# Side-chain changes in a minibinder against a BrnT family toxin

A tryptophan near the N terminus of the target, a BrnT family toxin, marked the site examined here. It lay in a loop, on a surface that also included a strand and helices bearing both hydrophobic and acidic side chains. The binder was a three-helix protein of 86 residues.

Target sequence: MQFEWDPSKALINMEKHGIDFEDAIYVFAAPTLEFPDTRKDYGETRIIALGILDGRVLVVVYTDRADVRRIISARKANDHEQRTYHAALARRSPPDC

Starting binder sequence: SLKDFAEFLEGHRQMHYDIYKLIYENSKNPKGQALIAEYEALQRESARVFFDLIKNGKADEATKAAKEFGAKKAAIKAKFIEVKAQ

The predicted pose of the binder on its target:
Amino acid sequence: MQFEWDPSKALINMEKHGIDFEDAIYVFAAPTLEFPDTRKDYGETRIIALGILDGRVLVVVYTDRADVRRIISARKANDHEQRTYHAALARRSPPDC
Amino acid sequence: SLKDFAEFLEGHRQMHYDIYKLIYENSKNPKGQALIAEYEALQRESARVFFDLIKNGKADEATKAAKEFGAKKAAIKAKFIEVKAQ
């Protein structure tokens, strides 16, 4: 799988959210909980992915263009989003305890 | 080794921030544009290799590859600094 992004947006995202797009892509190495992004008509299909990296739940927005996943934004999940992610994962796997 | 990977990510993040600032500063410079293209090709290759290894169940090899690509990214950062100083 290949990834791309606008370097200016990567810089802005690091300044605004403290999240590095080059790190954010690694959430896709583990299960994600994904929803279509319907907040606006973007002229393309955008997906909101909840995923985990280094013990933290992230919210990554992307669009796929052929074989390349374009990263649009990445941020830390809020408490509700973290609970949503973990609840979804618990349904897919039995609880460890 | 998990702690070692976490420490690598932290230093790696600062390097990426510095590179993106240098890309922004050098986007109109022909020598800078060549380095930007080199960096973007390296970033795409590093992700391709990592996810290919993960897909084949080779997580330790994927981590090792990420560290090796990080060293190559650091070398490109040094080239940006050299171009900017001139």

All structures and outcomes here came from computation, and none from an experiment. Each design was compared with the baseline, meaning the best binder up to that point.

## Ile23→Thr

Ile23→Thr was evaluated in the binder's first helix. This design was predicted to bind more weakly than the baseline. Isoleucine had rested against the target's Pro7, and threonine still reached it, but a smaller, more polar side chain probably covered the nonpolar ring less well. The binder's Tyr20 also exchanged its hydrogen bond to target Trp5 for one to target Asp20. Ile23 was kept.

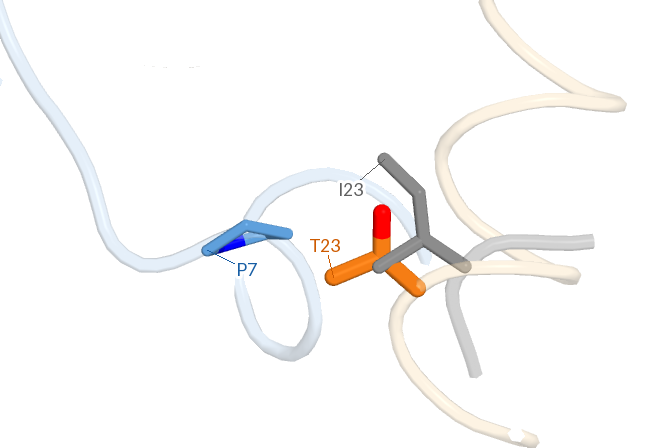
Ile23→Thr beside target Pro7, with the old side chain in gray, the new one in orange and the target residue in blue. The close-ups each come from a single predicted structure, whose polar contacts are dashed; the text counts only contacts that most of the models share.

## Tyr17→Asn

Carrying Tyr17→Asn in helix 1, the binder was severely impaired in predicted binding relative to the baseline. Tyrosine had lain across the target's Leu11, Met14 and Glu15 and formed a hydrogen bond to Glu15. The new design could not be placed reliably on the target, so its contacts were unknown. Asparagine was plausibly too short and polar to replace the ring, and the change was dropped.

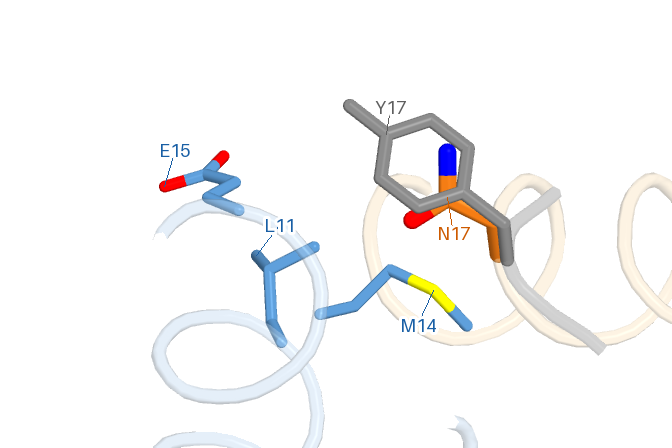
Tyr17→Asn with target Leu11, Met14 and Glu15.

## Tyr17→Met

Tyr17→Met rendered the binder less potent in modelled binding. Methionine touched the target's Met14 but gave up Leu11 and Glu15, including the hydrogen bond. The salt bridge from binder Arg13 to target Asp23 also disappeared. Hydrophobic character alone seemed insufficient here, where tyrosine offered both a broad face and a hydroxyl at its tip. Tyr17 stayed.

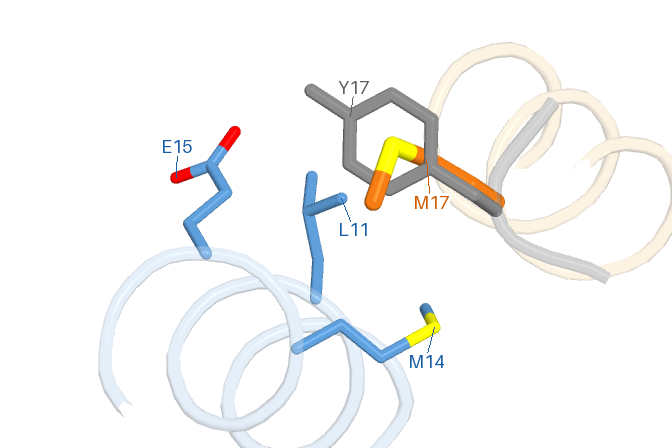
Tyr17→Met alongside target Leu11, Met14 and Glu15.

## His12→Tyr

Here His12→Tyr was examined in helix 1. Predicted binding was essentially unaffected. Histidine had only grazed the target's Asp23, and tyrosine found no lasting partner, so there was apparently little to lose or gain. Elsewhere, binder Gln43 lost contact with target Glu22 at no evident cost. The baseline kept His12.

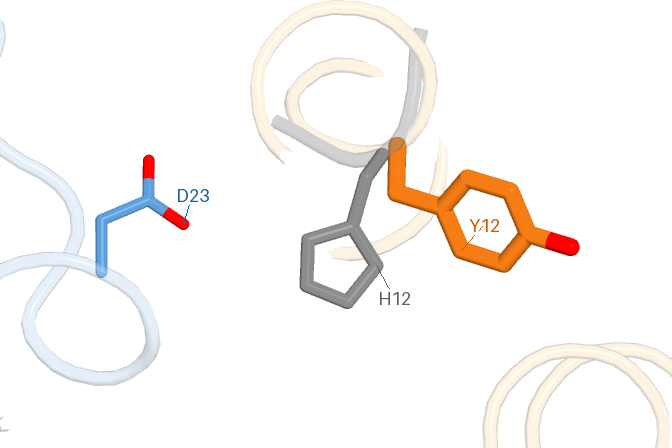
His12→Tyr shown with target Asp23.

## His16→Glu

His16→Glu was evaluated in helix 1, and the design was predicted to bind far more weakly than the baseline. Histidine had sat against the target's Asp20 and Glu22 and hydrogen-bonded to them. Glutamate occupied the same spot but brought a negative charge close to target Asp20, Glu22 and Asp23. Replacing a hydrogen-bond donor with a carboxylate probably turned attraction into repulsion. His16 was retained.

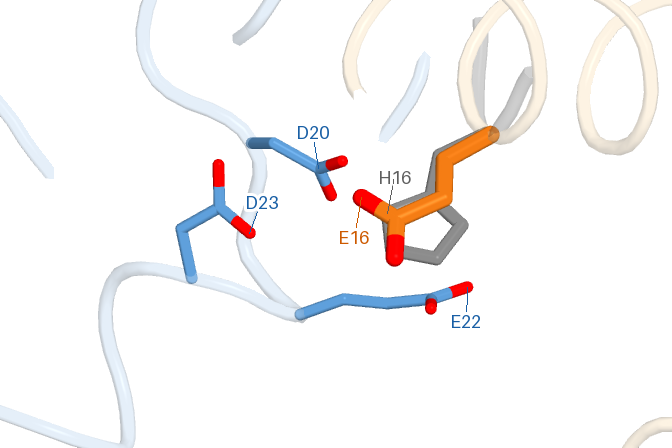
His16→Glu with target Asp20, Glu22 and Asp23.

## Asn26→Leu

Carrying Asn26→Leu in helix 1, the binder showed better predicted binding than the baseline. Neither side chain engaged the target consistently. Elsewhere, binder Arg13 and Tyr20 gained contact with target Met14, and binder Phe51 with target Met1, while binder His16 and Tyr20 lost their hydrogen bonds to target Glu22.

These mixed shifts did not clearly explain the gain. Leucine favors helices more than asparagine does, so an indirect effect through the binder's fold was possible. This design became the baseline.

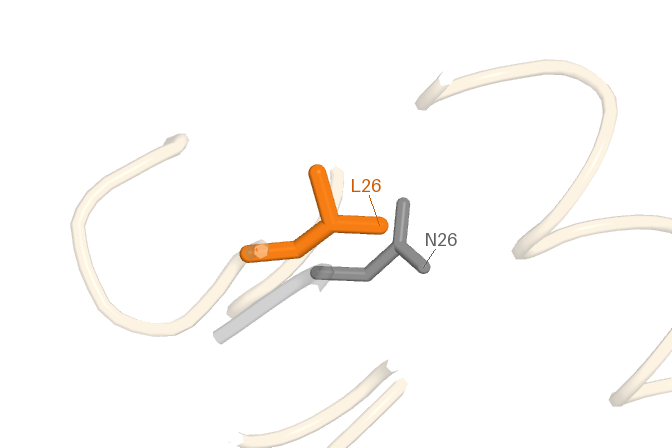
Asn26→Leu, with no target residue near enough to be drawn.

## Glu7→His

Glu7→His left the binder neither more nor less potent in computed binding. This helix 1 position had no persistent contact with the target before or after. Binder Arg44 went from a salt bridge with target Glu4 to simple contact, with no apparent penalty. The change was not carried forward.

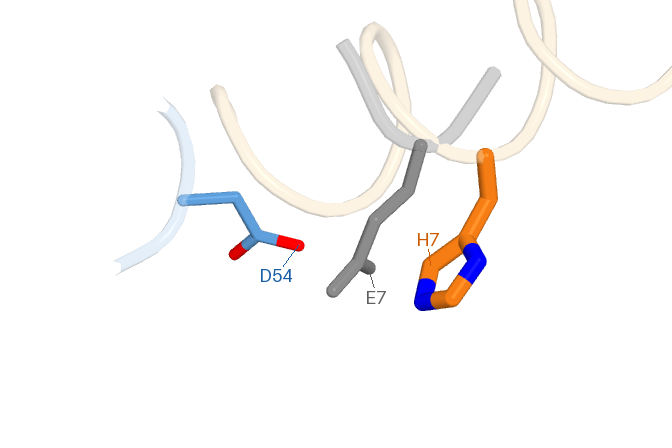
Glu7→His shown with target Asp54.

## Glu40→Tyr

Here Glu40→Tyr was examined in helix 2. Predicted binding was greatly diminished. Both side chains lay against the target's Pro7, but other contacts shifted. Binder Phe51 and Asp52 lost hold of target Met1, and binder Arg13 left target Met14, while binder Ala6 and Leu9 reached target Asp54 and Asp23, respectively. The bulky ring may have fitted poorly beside the proline and altered how the binder sat. Glu40 stayed.

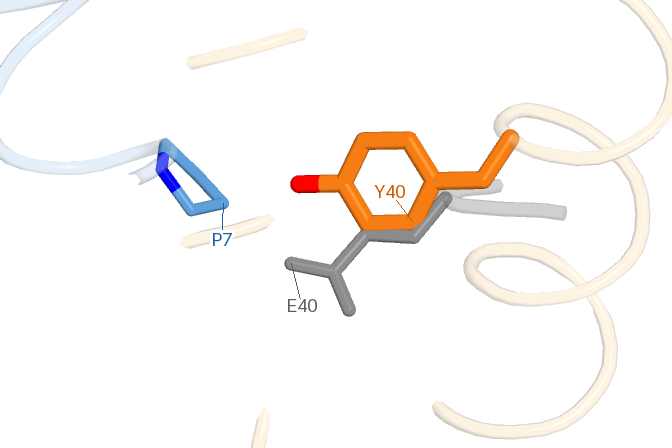
Glu40→Tyr next to target Pro7.

## Leu2→Val

Leu2→Val was evaluated at the start of helix 1. This design was expected to bind about as strongly as the baseline. Neither residue held a stable contact with the target, and the rest of the interface was undisturbed, consistent with a position outside the binding surface. Leu2 was kept.

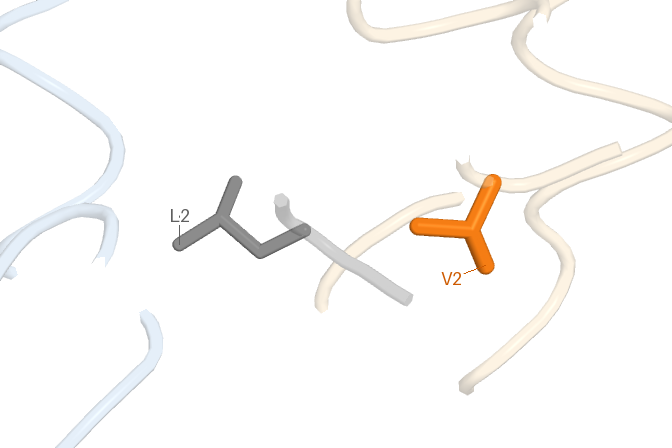
Leu2→Val, with the old binder laid onto the new pose and no target residue close enough to be drawn.

## Gln43→Leu

With Gln43→Leu in helix 2, the binder was impaired in predicted binding relative to the baseline. Glutamine had leaned on the target's Trp5, and leucine touched both Trp5 and Glu22. Binder His16 and Tyr20 regained hydrogen bonds to target Glu22, but binder Arg44 lost its salt bridge to target Glu4, and binder Asp52 its hydrogen bond to the backbone of target Met1. A polar amide may have suited this spot near a carboxylate better than a branched hydrocarbon did. Gln43 was retained.

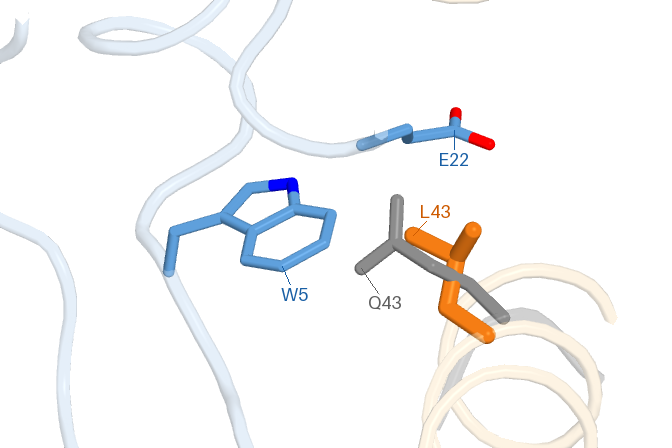
Gln43→Leu with target Trp5 and Glu22.

## Glu10→Tyr

Glu10→Tyr made the binder no more or less potent in modelled binding. Neither side chain settled against the target from this helix 1 position, so the added ring apparently had nothing to grip. Binder Arg44 traded its salt bridge with target Glu4 for plain contact, and binder Phe50 parted from target Tyr26, without a clear net effect. The baseline kept Glu10.

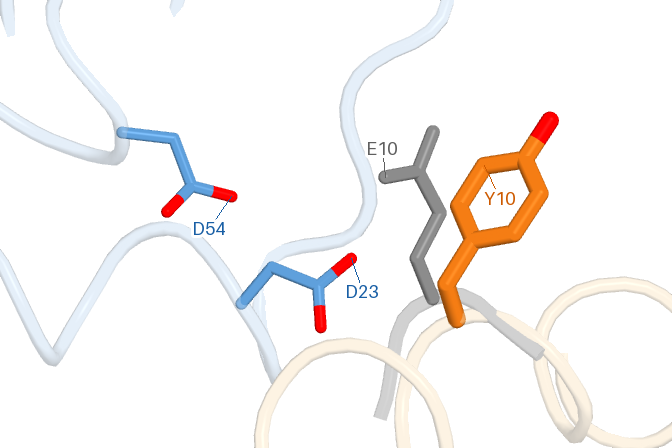
Glu10→Tyr shown with target Asp23 and Asp54.

## Glu40→Ala

Here Glu40→Ala was examined, and predicted binding was essentially unaffected. Alanine gave up the glutamate's contact with target Pro7, and nothing else shifted. That contact therefore seemed dispensable, suggesting that tyrosine had done harm through its added bulk and not through removal of the acid. The change was not adopted.

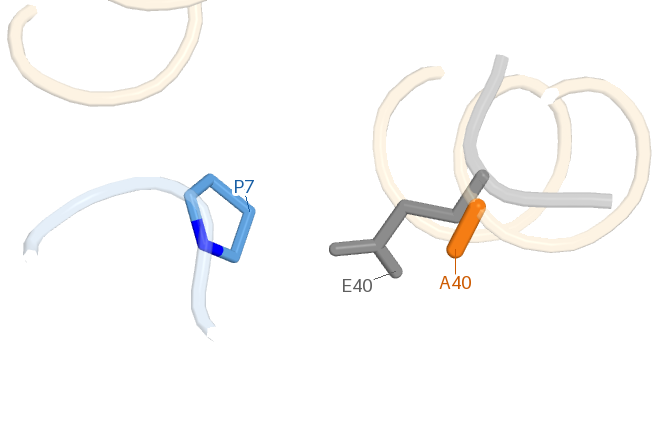
Glu40→Ala shown with target Pro7.

## Phe50→Thr

Phe50→Thr was evaluated in helix 2. This design was predicted to bind more strongly than the baseline. Phenylalanine had pressed against the target's Tyr26, whereas threonine formed a hydrogen bond to it. Binder Ala6 and Leu9 also reached target Asp54 and Asp23, respectively, and binder His16 recovered its hydrogen bond to target Glu22.

The smaller side chain may have let the binder settle more comfortably around target Tyr26, although this design alone could not separate size from hydrogen bonding. It became the baseline, with Thr50 joining Leu26.

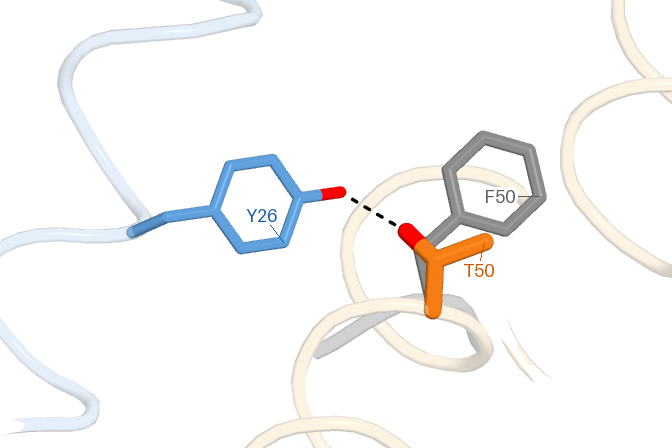
Phe50→Thr beside target Tyr26.

## Leu9→Arg

Carrying Leu9→Arg in helix 1, the binder improved on the baseline in predicted binding. Leucine had touched the target's Asp23 and Tyr26. Arginine preserved those contacts and added salt bridges to target Asp23 and Asp54, while binder Ala6 lost contact with the latter. Its long stem could stand in for leucine, and its positive tip probably suited the acidic surroundings. Arg9 was carried forward in the new baseline.

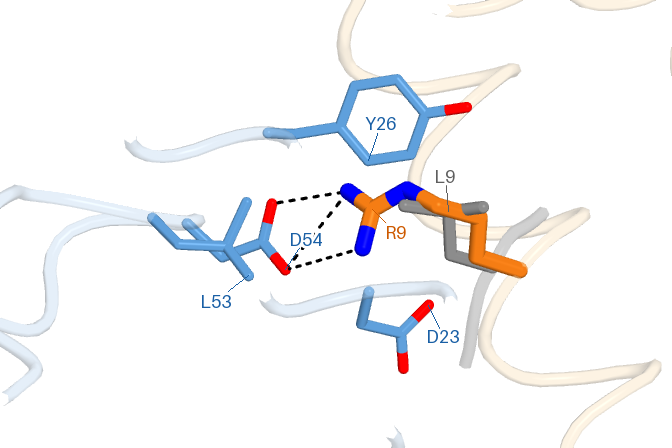
Leu9→Arg with target Asp23, Tyr26, Leu53 and Asp54.

## Arg44→Lys

Arg44→Lys rendered the binder neither more nor less potent in computed binding. Arginine, on helix 2, had rested against Glu4 in the target's strand, and lysine formed a salt bridge with it. The positive charge was conserved, and a surface salt bridge often adds little because water competes for both partners, which may explain the tie. Arg44 stayed.

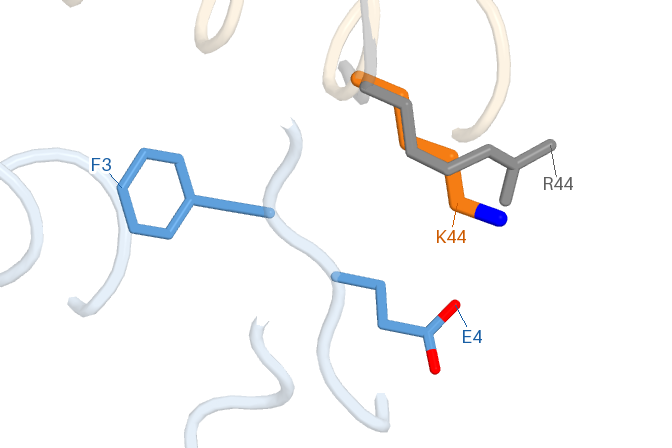
Arg44→Lys alongside target Phe3 and Glu4.

## Phe8→Val

Here Phe8→Val was examined in helix 1. Modelled binding remained about the same. Although adjacent to binder Arg9, this position made no sustained contact with the target in either form, and no other contacts changed. The ring seemed unnecessary for the interface, but the baseline kept Phe8.

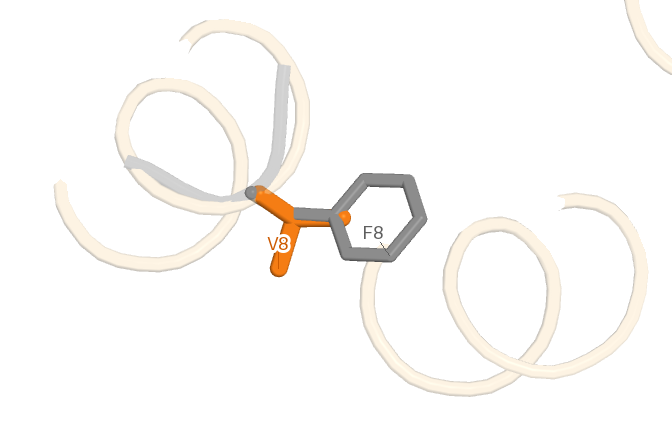
Phe8→Val, with no target residue close enough to appear.

## Arg9→Val

Arg9→Val was evaluated, and the design was predicted to bind more weakly than the baseline. Valine only brushed the target's Glu22 and Asp23, giving up the salt bridges to target Asp23 and Asp54 and the contact with target Tyr26. Binder Arg13 also came away from target Asp20. Together with the leucine comparison, this suggested that the position benefited from both reach and positive charge. Arg9 was retained.

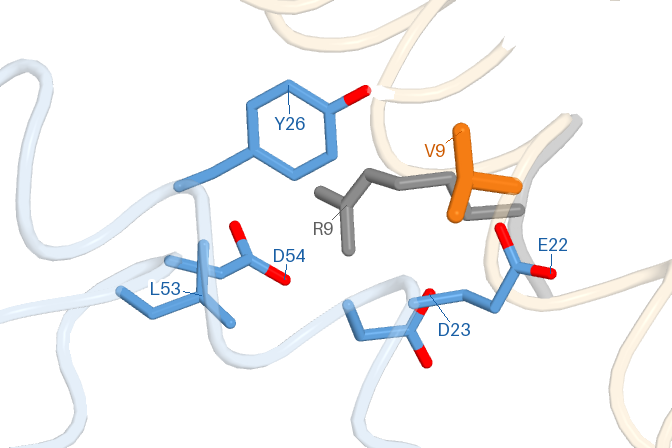
Arg9→Val with target Glu22, Asp23, Tyr26, Leu53 and Asp54.

## Thr50→Ile

Carrying Thr50→Ile, the binder was about level with the baseline in predicted binding. Isoleucine replaced the hydrogen bond to target Tyr26 with nonpolar contact, and binder Phe51 lost touch with target Ile25. The hydrogen bond thus appeared optional. Threonine and isoleucine are both β-branched and smaller than phenylalanine, so size or shape was the likelier reason for the earlier gain. Thr50 stayed.

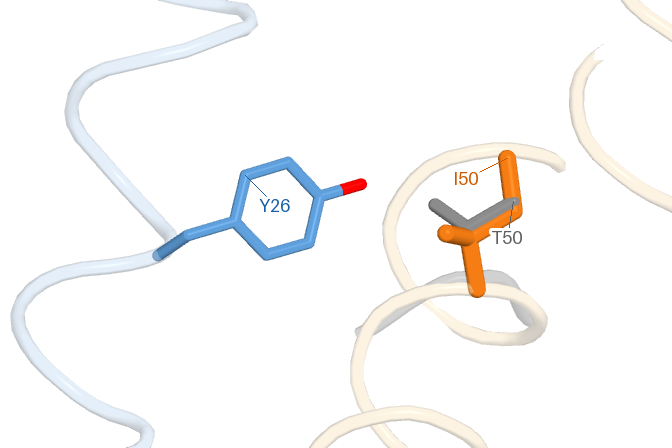
Thr50→Ile next to target Tyr26.

## The design with Leu9→Arg, Asn26→Leu and Phe50→Thr

The best design overall combined Leu9→Arg, Asn26→Leu and Phe50→Thr. It was predicted to bind far more strongly than the starting binder, and its interface was modelled with confidence.

Final binder sequence: SLKDFAEFREGHRQMHYDIYKLIYELSKNPKGQALIAEYEALQRESARVTFDLIKNGKADEATKAAKEFGAKKAAIKAKFIEVKAQ

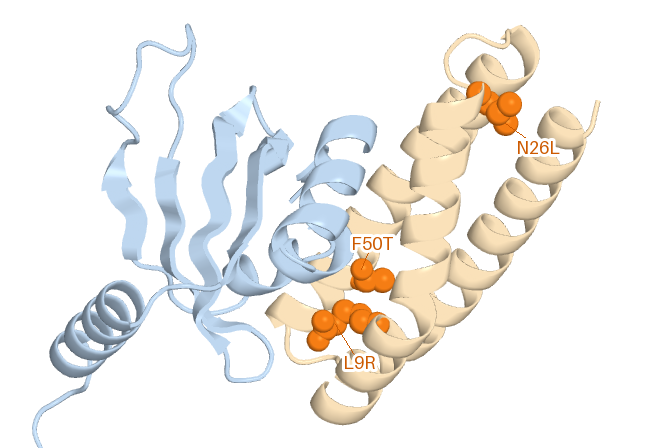
The whole final complex, with the target in pale blue, the binder in pale orange and the side chains that differ from the start as orange spheres.

## What the predictions favored

Along binder helix 1, the predictions favored positive charge and hydrogen-bond donors opposite the target's acids. Arg9 paired with target Asp23 and Asp54, and His16 lay against target Asp20 and Glu22. Further along, they favored tyrosine at position 17, spanning target Leu11, Met14 and Glu15, and isoleucine over threonine at position 23, against target Pro7. Away from the interface, leucine was preferred to asparagine at binder position 26.

On helix 2, they favored glutamine over leucine at position 43, beside target Trp5, and a compact threonine or isoleucine at position 50, beside target Tyr26. Binder Tyr20 hydrogen-bonded to target Trp5 and covered the adjoining helix, binder Phe51 met a hydrophobic patch including target Phe3, Ile25 and Phe28, and binder Lys73 on helix 3 paired with target Glu22. These residues were never varied, so their importance was inferred from contacts alone.

The changes to avoid, by these predictions, were an acid at binder position 16, loss of the tyrosine at 17, a bulky ring at 40 and a short, uncharged side chain at 9.